Student: The target is a DUF3168 domain-containing protein from Atopobiaceae: MNYDVLSELTKYISQKLNVPASTRVPAREPKEFITLTRTGGSATIGWDTANLAVQAWSATDAAAYKLALAVRLLLLECWQELDKVIKVEVQSIYDFPDPDSKKYRYQLDVYVTTRL

The starting design is a 68-residue minibinder: GPVEERLAVLFQQQAEAFEELDRIRARVKANKKAGRTEEYEESKREGARQLDIIASIIQQLEAALAQL

Predicted complex (target, then binder):
């Protein structure tokens, strides 16, 4: 059975932060929310590496940044509770404004390696 | 051959390293549940070190597989 790291991380983050998390922007945007999108990846014998774009959205720049930092910490610690996760690299965190939204957004570029 | 023998050793090391990580996860959970704060923090550091060991084994497996 293939491990669905995107689904598992989405659930984990939402539960830990009590903030909605999804793989698409909700039609009715909450005040704060998180999106996770798989942008690529690679696989080798015994493990898979997923490239993820993780976005933290909030009503103010400071709140979006604080949310992004909280998500970063959860990603770095998730190996403790998600037994298939063996490596997480947060490559960057940066301001990523959405011209179509009044909300502020920060993006994390993340590599997650999972055992298969 | 020598590459296949190296792969066999590396796969065994990988299995053992994951078993150790599972034991560390169990200690983290138990220490957190029991409120053993210093032991909880130490077990998290043990896990971080074990993840580095696993990453090294994966890198060596990738290098050995490239020789096939």
């Amino acid at each position: 059975m293939n491990y669905d790291v995107l689904s598992e991380l989405t659930k984990y983050i939402s539960q830990k932060l009590n903030v909605p998390a999804s793989t698409r922007v909700p039609a009715r945007e909450p005040k704060e929310f998180i999106t996770l999108t798989r942008t690529g990846g690679s696989a080798t014998i015994g493990w898979d590496t997923a490239n993820l774009a993780v976005q933290a959205w909030s009503a103010t720049d400071a709140a979006a940044y604080k949310l992004a930092l909280a998500v970063r910490l959860l990603l770095l610690e998730c190996w403790q509770e998600l037994d298939k996760v063996i490596k997480v690299e947060v490559q960057s965190i940066y301001d990523f404004p959405d011209p179509d939204s009044k909300k502020y957004r920060y993006q994390l570029d993340v590599y997650v390696t999972t055992r298969l | 051959g020598p590459v296949e023998e190296r792969l066999a050793v590396l796969f065994q090391q990988q299995a053992e390293a994951f078993e150790e990580l599972d034991r560390i996860r169990a200690r983290v959970k138990a220490n957190k549940k029991a409120g053993r704060t210093e032991e909880y923090e130490e077990s998290k550091r043990e896990g971080a070190r074990q993840l580095d060991i696993i990453a090294s084994i994966i890198q060596q497996l990738e290098a050995a597989l490239a020789q096939l």

Where do they meet?

Tutor: The structures and binding outcomes here all come from computer prediction, not measurement. The binder's two helices cover target strands, loops and a helical stretch. On helix 1, F18 lies against target I86 and R115, L21 touches target W79, and R25 hydrogen-bonds to the target backbone at W79 and D83. Helix 2 runs from target Q80 and W79 past I86 and W47 to I45.

Student: What happens with N31->Q and L61->I together?

Tutor: This mutant is predicted to bind about as well as the start, which remains the current lead. Binder position 31, on helix 1, has no stable target contact either way. On helix 2, I61 rests against target W47, which leucine only grazes, and binder I24 also meets target W79, but these contacts bring no evident benefit.

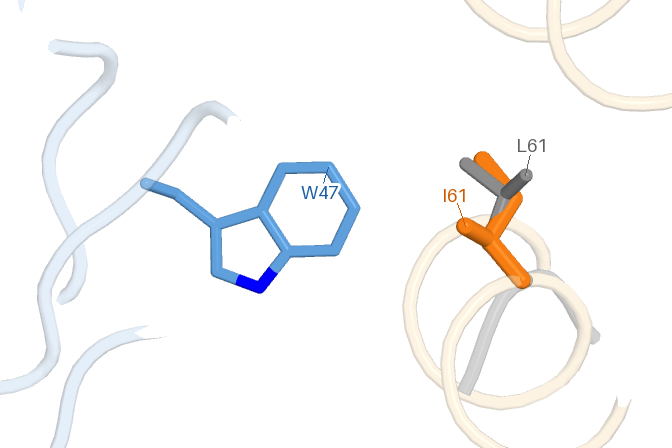
The L61->I edit beside target W47, with the old side chain gray, the new one orange and the target blue. Here and below, any dashes link polar atoms that lie close in one sampled model; only those that persist from model to model count as bonds in the text.

Student: What about F18->K with L65->V?

Tutor: Predicted binding is worse. In the current lead, F18 touches target I86 and R115, and L65 touches target I45. The mutant cannot be placed reliably, so its contacts are unknown. Losing nonpolar surface is a plausible cause, but neither edit can be singled out.

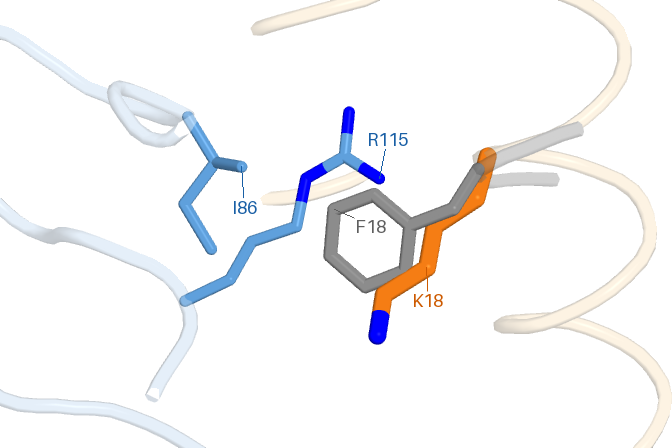
The F18->K edit with target I86 and R115.

Student: And I58->T, on helix 2?

Tutor: Binding is expected to stay much the same. Threonine touches target W47 as isoleucine does, so its similar branched shape may be enough here.

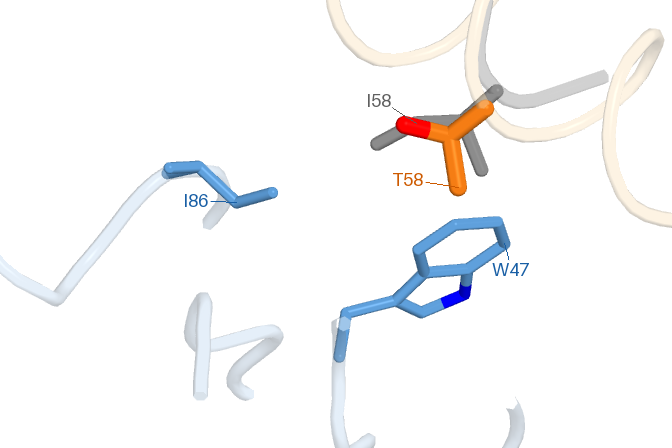
The I58->T edit with target W47 and I86.

Student: How does R25->K with L65->Q fare?

Tutor: It comes out about level in predicted binding. Binder K25 keeps arginine's hydrogen bond to the target backbone at W79 but loses the one at D83. Binder Q65 leans on target I45 as leucine does, and binder A55 gains contact with target W47.

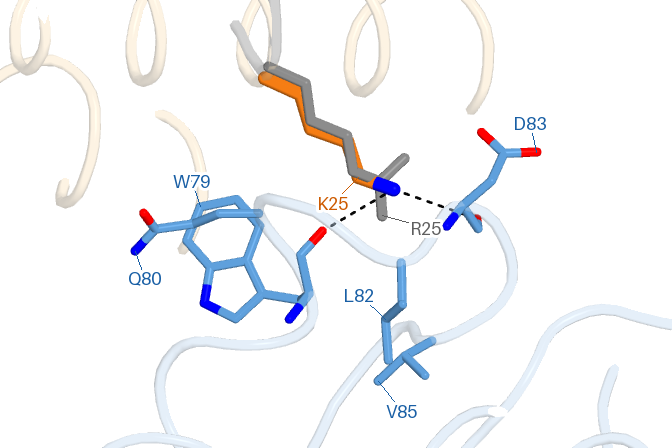
The R25->K edit with target W79, Q80, L82, D83 and V85.

Student: What does F11->L do?

Tutor: It makes no appreciable difference to predicted binding, so the start is still the current lead. Neither side chain at this helix 1 position holds a consistent contact with the target, which probably explains the tolerance.

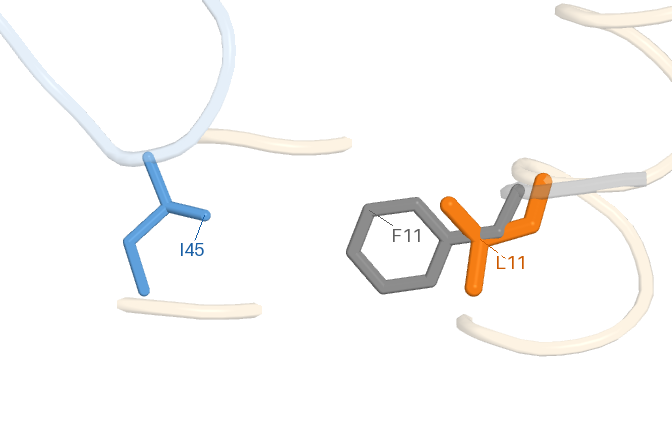
The F11->L edit with target I45.

Student: Suppose R25->K is paired with L51->Y.

Tutor: That mutant is predicted to bind far better and becomes the current lead. The binder shifts, and its K25 now hydrogen-bonds to the target backbone at W79, L82, D83 and V85. Lysine's compact, positive tip suits a cluster of carbonyl oxygens. On helix 2, where L51 touches target W79 and I86, the broader Y51 spans target W47, I86, K87 and T113.

Elsewhere, binder L21 moves from target W79 to I86, binder D22 forms a salt bridge with target R115, and binder Y40 hydrogen-bonds to target Q80. Since the earlier mutant with K25 shows no gain, tyrosine may encourage a pose that lysine can exploit, but the result belongs to the pair.

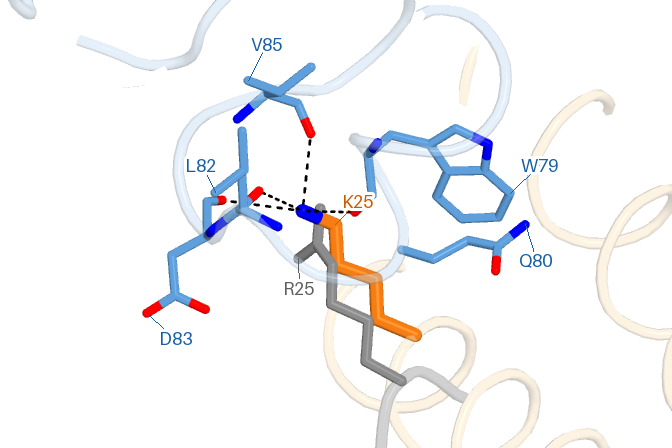
The R25->K edit with target W79, Q80, L82, D83 and V85.

Student: From there, what about K44->P?

Tutor: The prediction is worse binding. Binder K44 lies along target W79, whereas proline only brushes W79 and Q80. Proline also lacks a backbone amide hydrogen and may disturb helix 2. New contacts, including salt bridges from binder K29 and K32 to target D83 and E81, do not compensate.

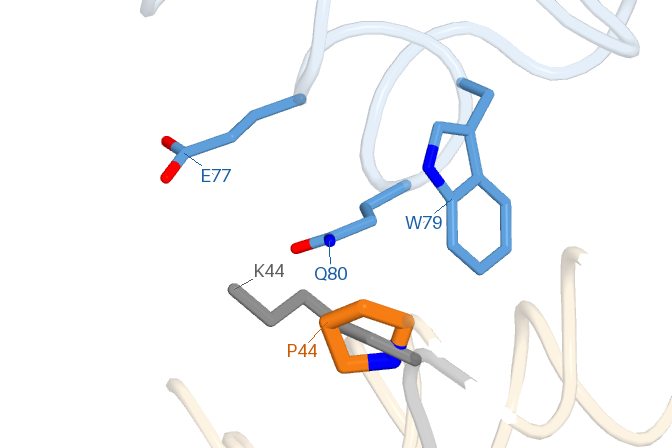
The K44->P edit with target E77, W79 and Q80.

Student: And K29->T together with L65->D?

Tutor: Predicted binding is essentially unchanged, and neither edit is kept. On helix 1, K29 skims target Q80 and E81, and threonine skims only Q80. Binder D65 retains leucine's contact with target I45, suggesting that this spot near the end of helix 2 tolerates a charge.

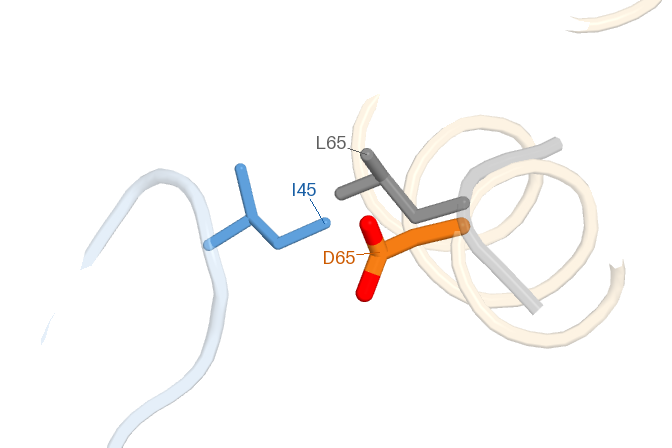
The L65->D edit with target I45.

Student: What does K29->R give?

Tutor: A mutant predicted to bind better, which becomes the current lead. Where lysine makes only glancing contact, binder R29 rests on target Q80 and hydrogen-bonds to its backbone. Arginine's longer reach and flat hydrogen-bonding group probably make that possible.

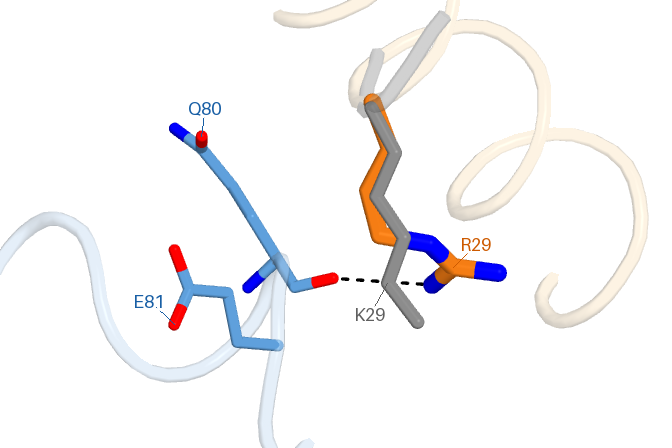
The K29->R edit with target Q80 and E81.

Student: How about Y51->H?

Tutor: It is predicted to bind worse. Histidine keeps tyrosine's contacts with target W47, I86 and K87 but misses T113. Its smaller, more polar ring probably covers this strand surface less well.

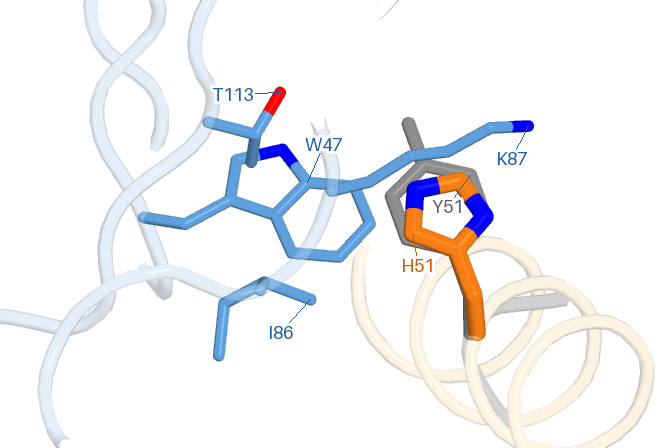
The Y51->H edit with target W47, I86, K87 and T113.

Student: What follows from K25->M?

Tutor: Far worse predicted binding. Methionine still touches target W79 but cannot donate lysine's hydrogen bonds to the target backbone. Binder R29 also loses its hydrogen bond to target Q80, and binder K32 its salt bridge with target E77. Methionine is close to lysine in size, so the charged tip appears to be what matters.

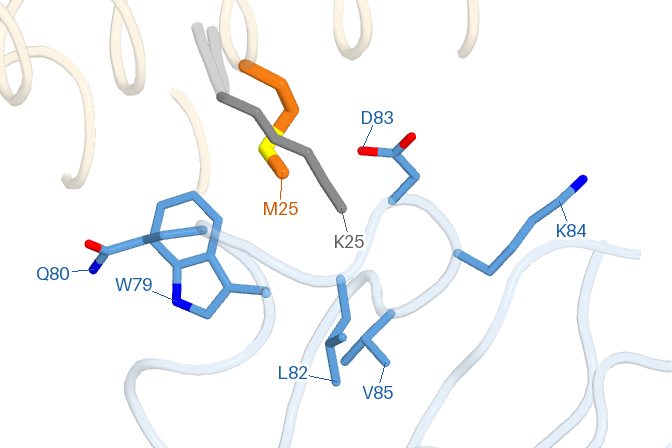
The K25->M edit with target W79, L82, D83 and V85.

Student: And A55->V, on helix 2?

Tutor: This one is expected to bind worse. Both side chains touch target W47, but binder Y51 loses target T113, while binder E62 gains a hydrogen bond to target T44. Valine's bulk may nudge the neighbouring tyrosine, and it suits a helix less well than alanine.

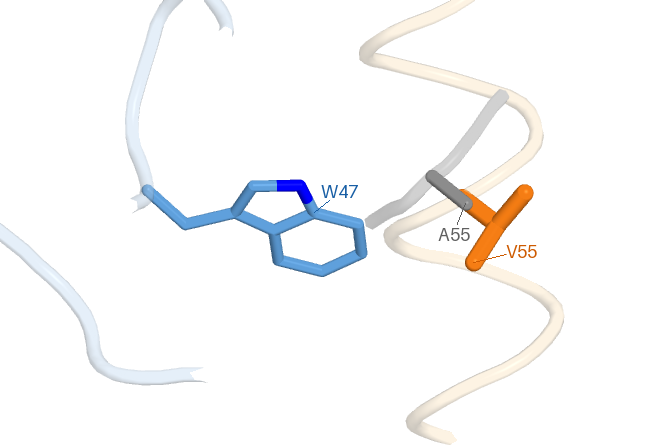
The A55->V edit with target W47.

Student: What happens with I54->W?

Tutor: The mutant is predicted to bind far worse. Binder I54 touches target W47, and tryptophan reaches target I86 and T113 too. Further along helix 2, however, I58 loses target G46 and L61 loses target I45. The large ring may wedge the helix away from that loop.

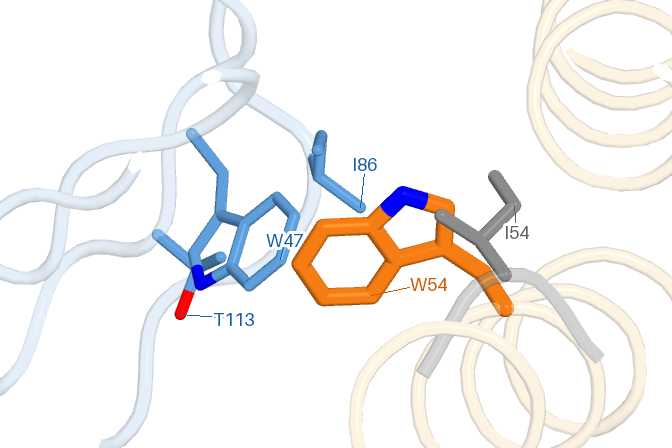
The I54->W edit with target W47, I86 and T113.

Student: What about K25->I with K32->N?

Tutor: Modelled binding is far worse. Binder I25 touches target W79 without any of lysine's backbone hydrogen bonds. Binder N32 gives up the salt bridge to target E77 and merely grazes Q80, and binder R29 no longer rests on that glutamine. A new bridge from binder K44 to target E77 does not make up the loss. The result echoes K25->M, though both edits may contribute.

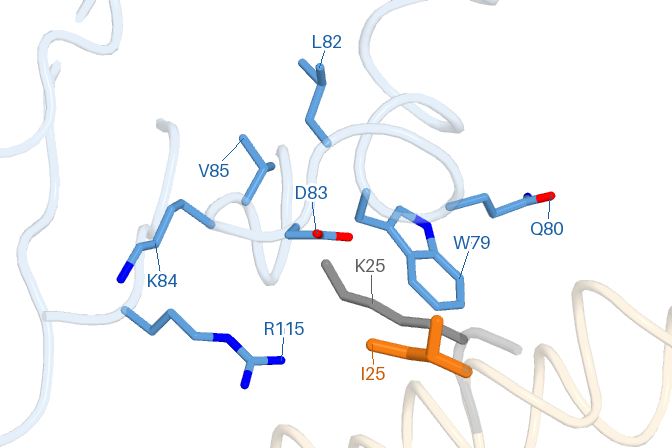
The K25->I edit with target W79, L82, D83 and V85.

Student: How does G47->Y, on the binder's helix 2, fare?

Tutor: It is predicted to bind better and takes over as the current lead. Glycine hardly reaches target W79, whereas tyrosine lies against target W79 and I86 and hydrogen-bonds to the I86 backbone. Filling that space apparently outweighs binder L21 losing target I86 and binder Y51 losing target T113. That T113 contact therefore seems dispensable here.

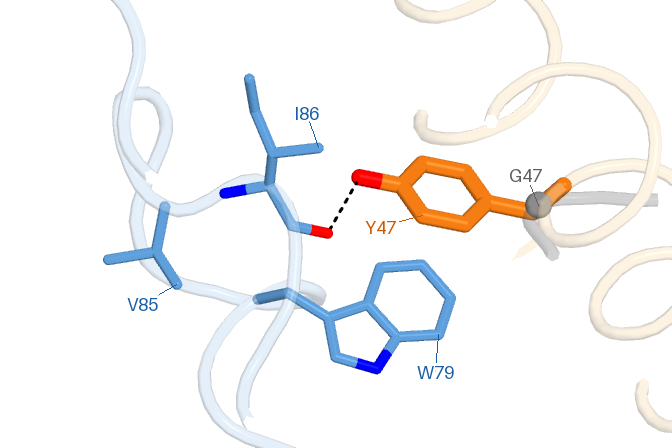
The G47->Y edit with target W79, V85 and I86.

Student: And I58->S?

Tutor: Predicted binding gets worse. Isoleucine now covers target T44, G46 and W47, and serine trades that for a hydrogen bond to the target I45 backbone. Binder E62 switches its own hydrogen bond from that backbone to target T44. Threonine's tolerance in the starting design suggests that serine is too small, although the pose differs.

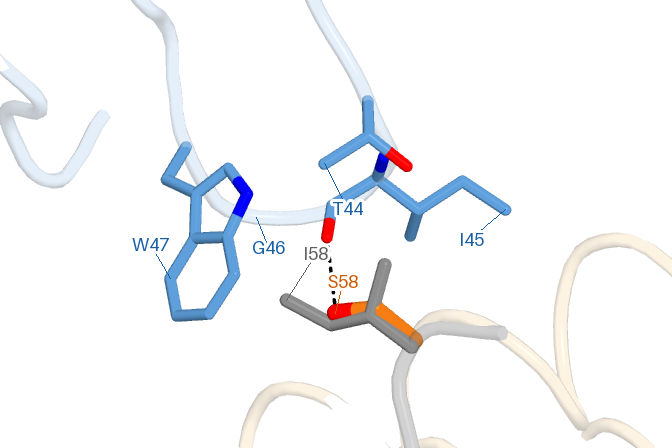
The I58->S edit with target T44, I45, G46 and W47.

Student: What does F18->I do?

Tutor: It is expected to bind worse. Phenylalanine spans target W47, I86 and R115, while isoleucine scarcely reaches R115. Binder L21 regains target I86, but binder A55, I58 and E62 lose contacts along target I45 to W47. Being nonpolar seems insufficient without the ring's reach.

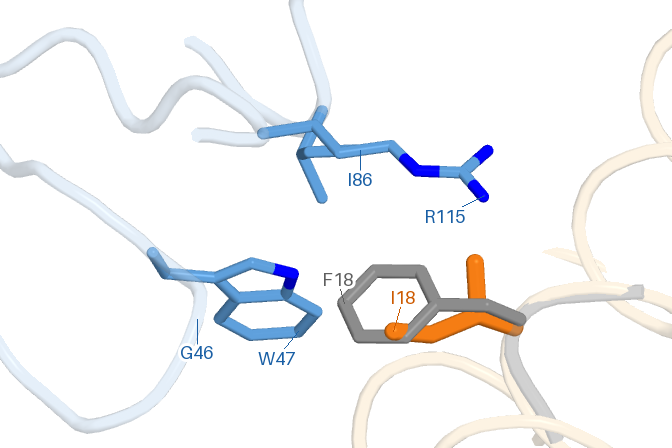
The F18->I edit with target G46, W47, I86 and R115.

Student: And V28->I, on helix 1?

Tutor: The prediction is worse binding. Both side chains touch target W79 and Q80, but binder R29, Y47 and I58 lose their packing against target Q80, I86 and G46, respectively. The extra carbon may unsettle an already close fit.

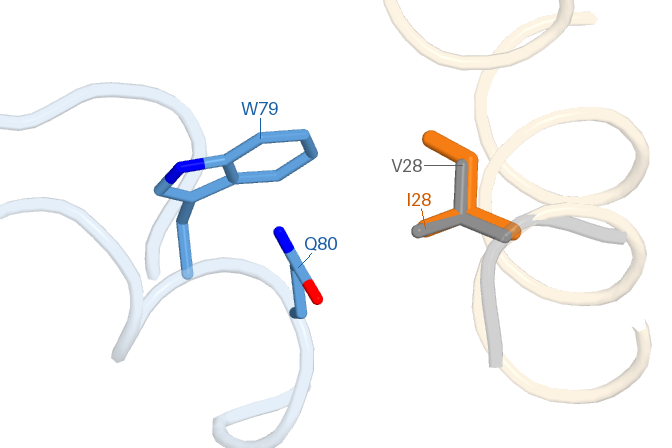
The V28->I edit with target W79 and Q80.

Student: Which design is best overall?

Tutor: The one carrying R25->K, K29->R, G47->Y and L51->Y, which is predicted to bind far better than the start: GPVEERLAVLFQQQAEAFEELDRIKARVRANKKAGRTEEYEESKREYARQYDIIASIIQQLEAALAQL

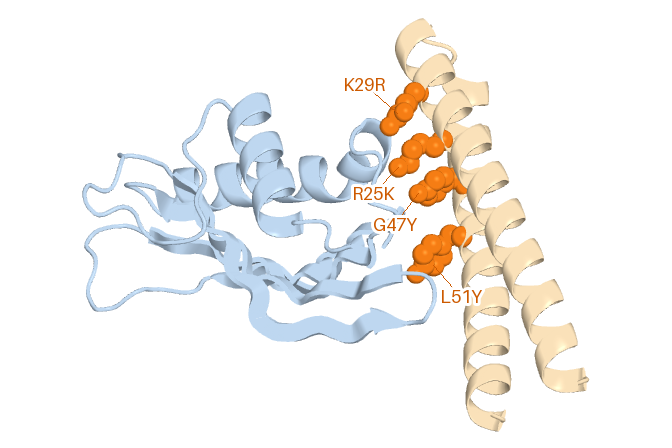
The whole final complex, with the target pale blue, the binder pale orange and side chains that differ from the start as orange spheres.

Student: So what does this target want from a binder?

Tutor: The predictions favor hydrogen bonds to the target backbone from W79 to I86, made by lysine at binder position 25, arginine at 29 and tyrosine at 47. They also favor broad aromatic rings, binder F18 and Y51, over target W47 and I86. Binder D22, R29 and K32 add salt bridges to target R115, D83 and E77, though no mutant isolates the value of those bridges.

Around these, size appears to matter: the binder does well with valine at 28, alanine at 55 and isoleucine at 54 and 58, while position 65 accepts polar side chains. The predictions argue against a nonpolar residue at 25, proline at 44, histidine at 51, isoleucine at 18 and serine at 58. They favor added bulk where there seems to be room, as at binder position 47, and disfavor it at 28, 54 and 55, which already sit against the target.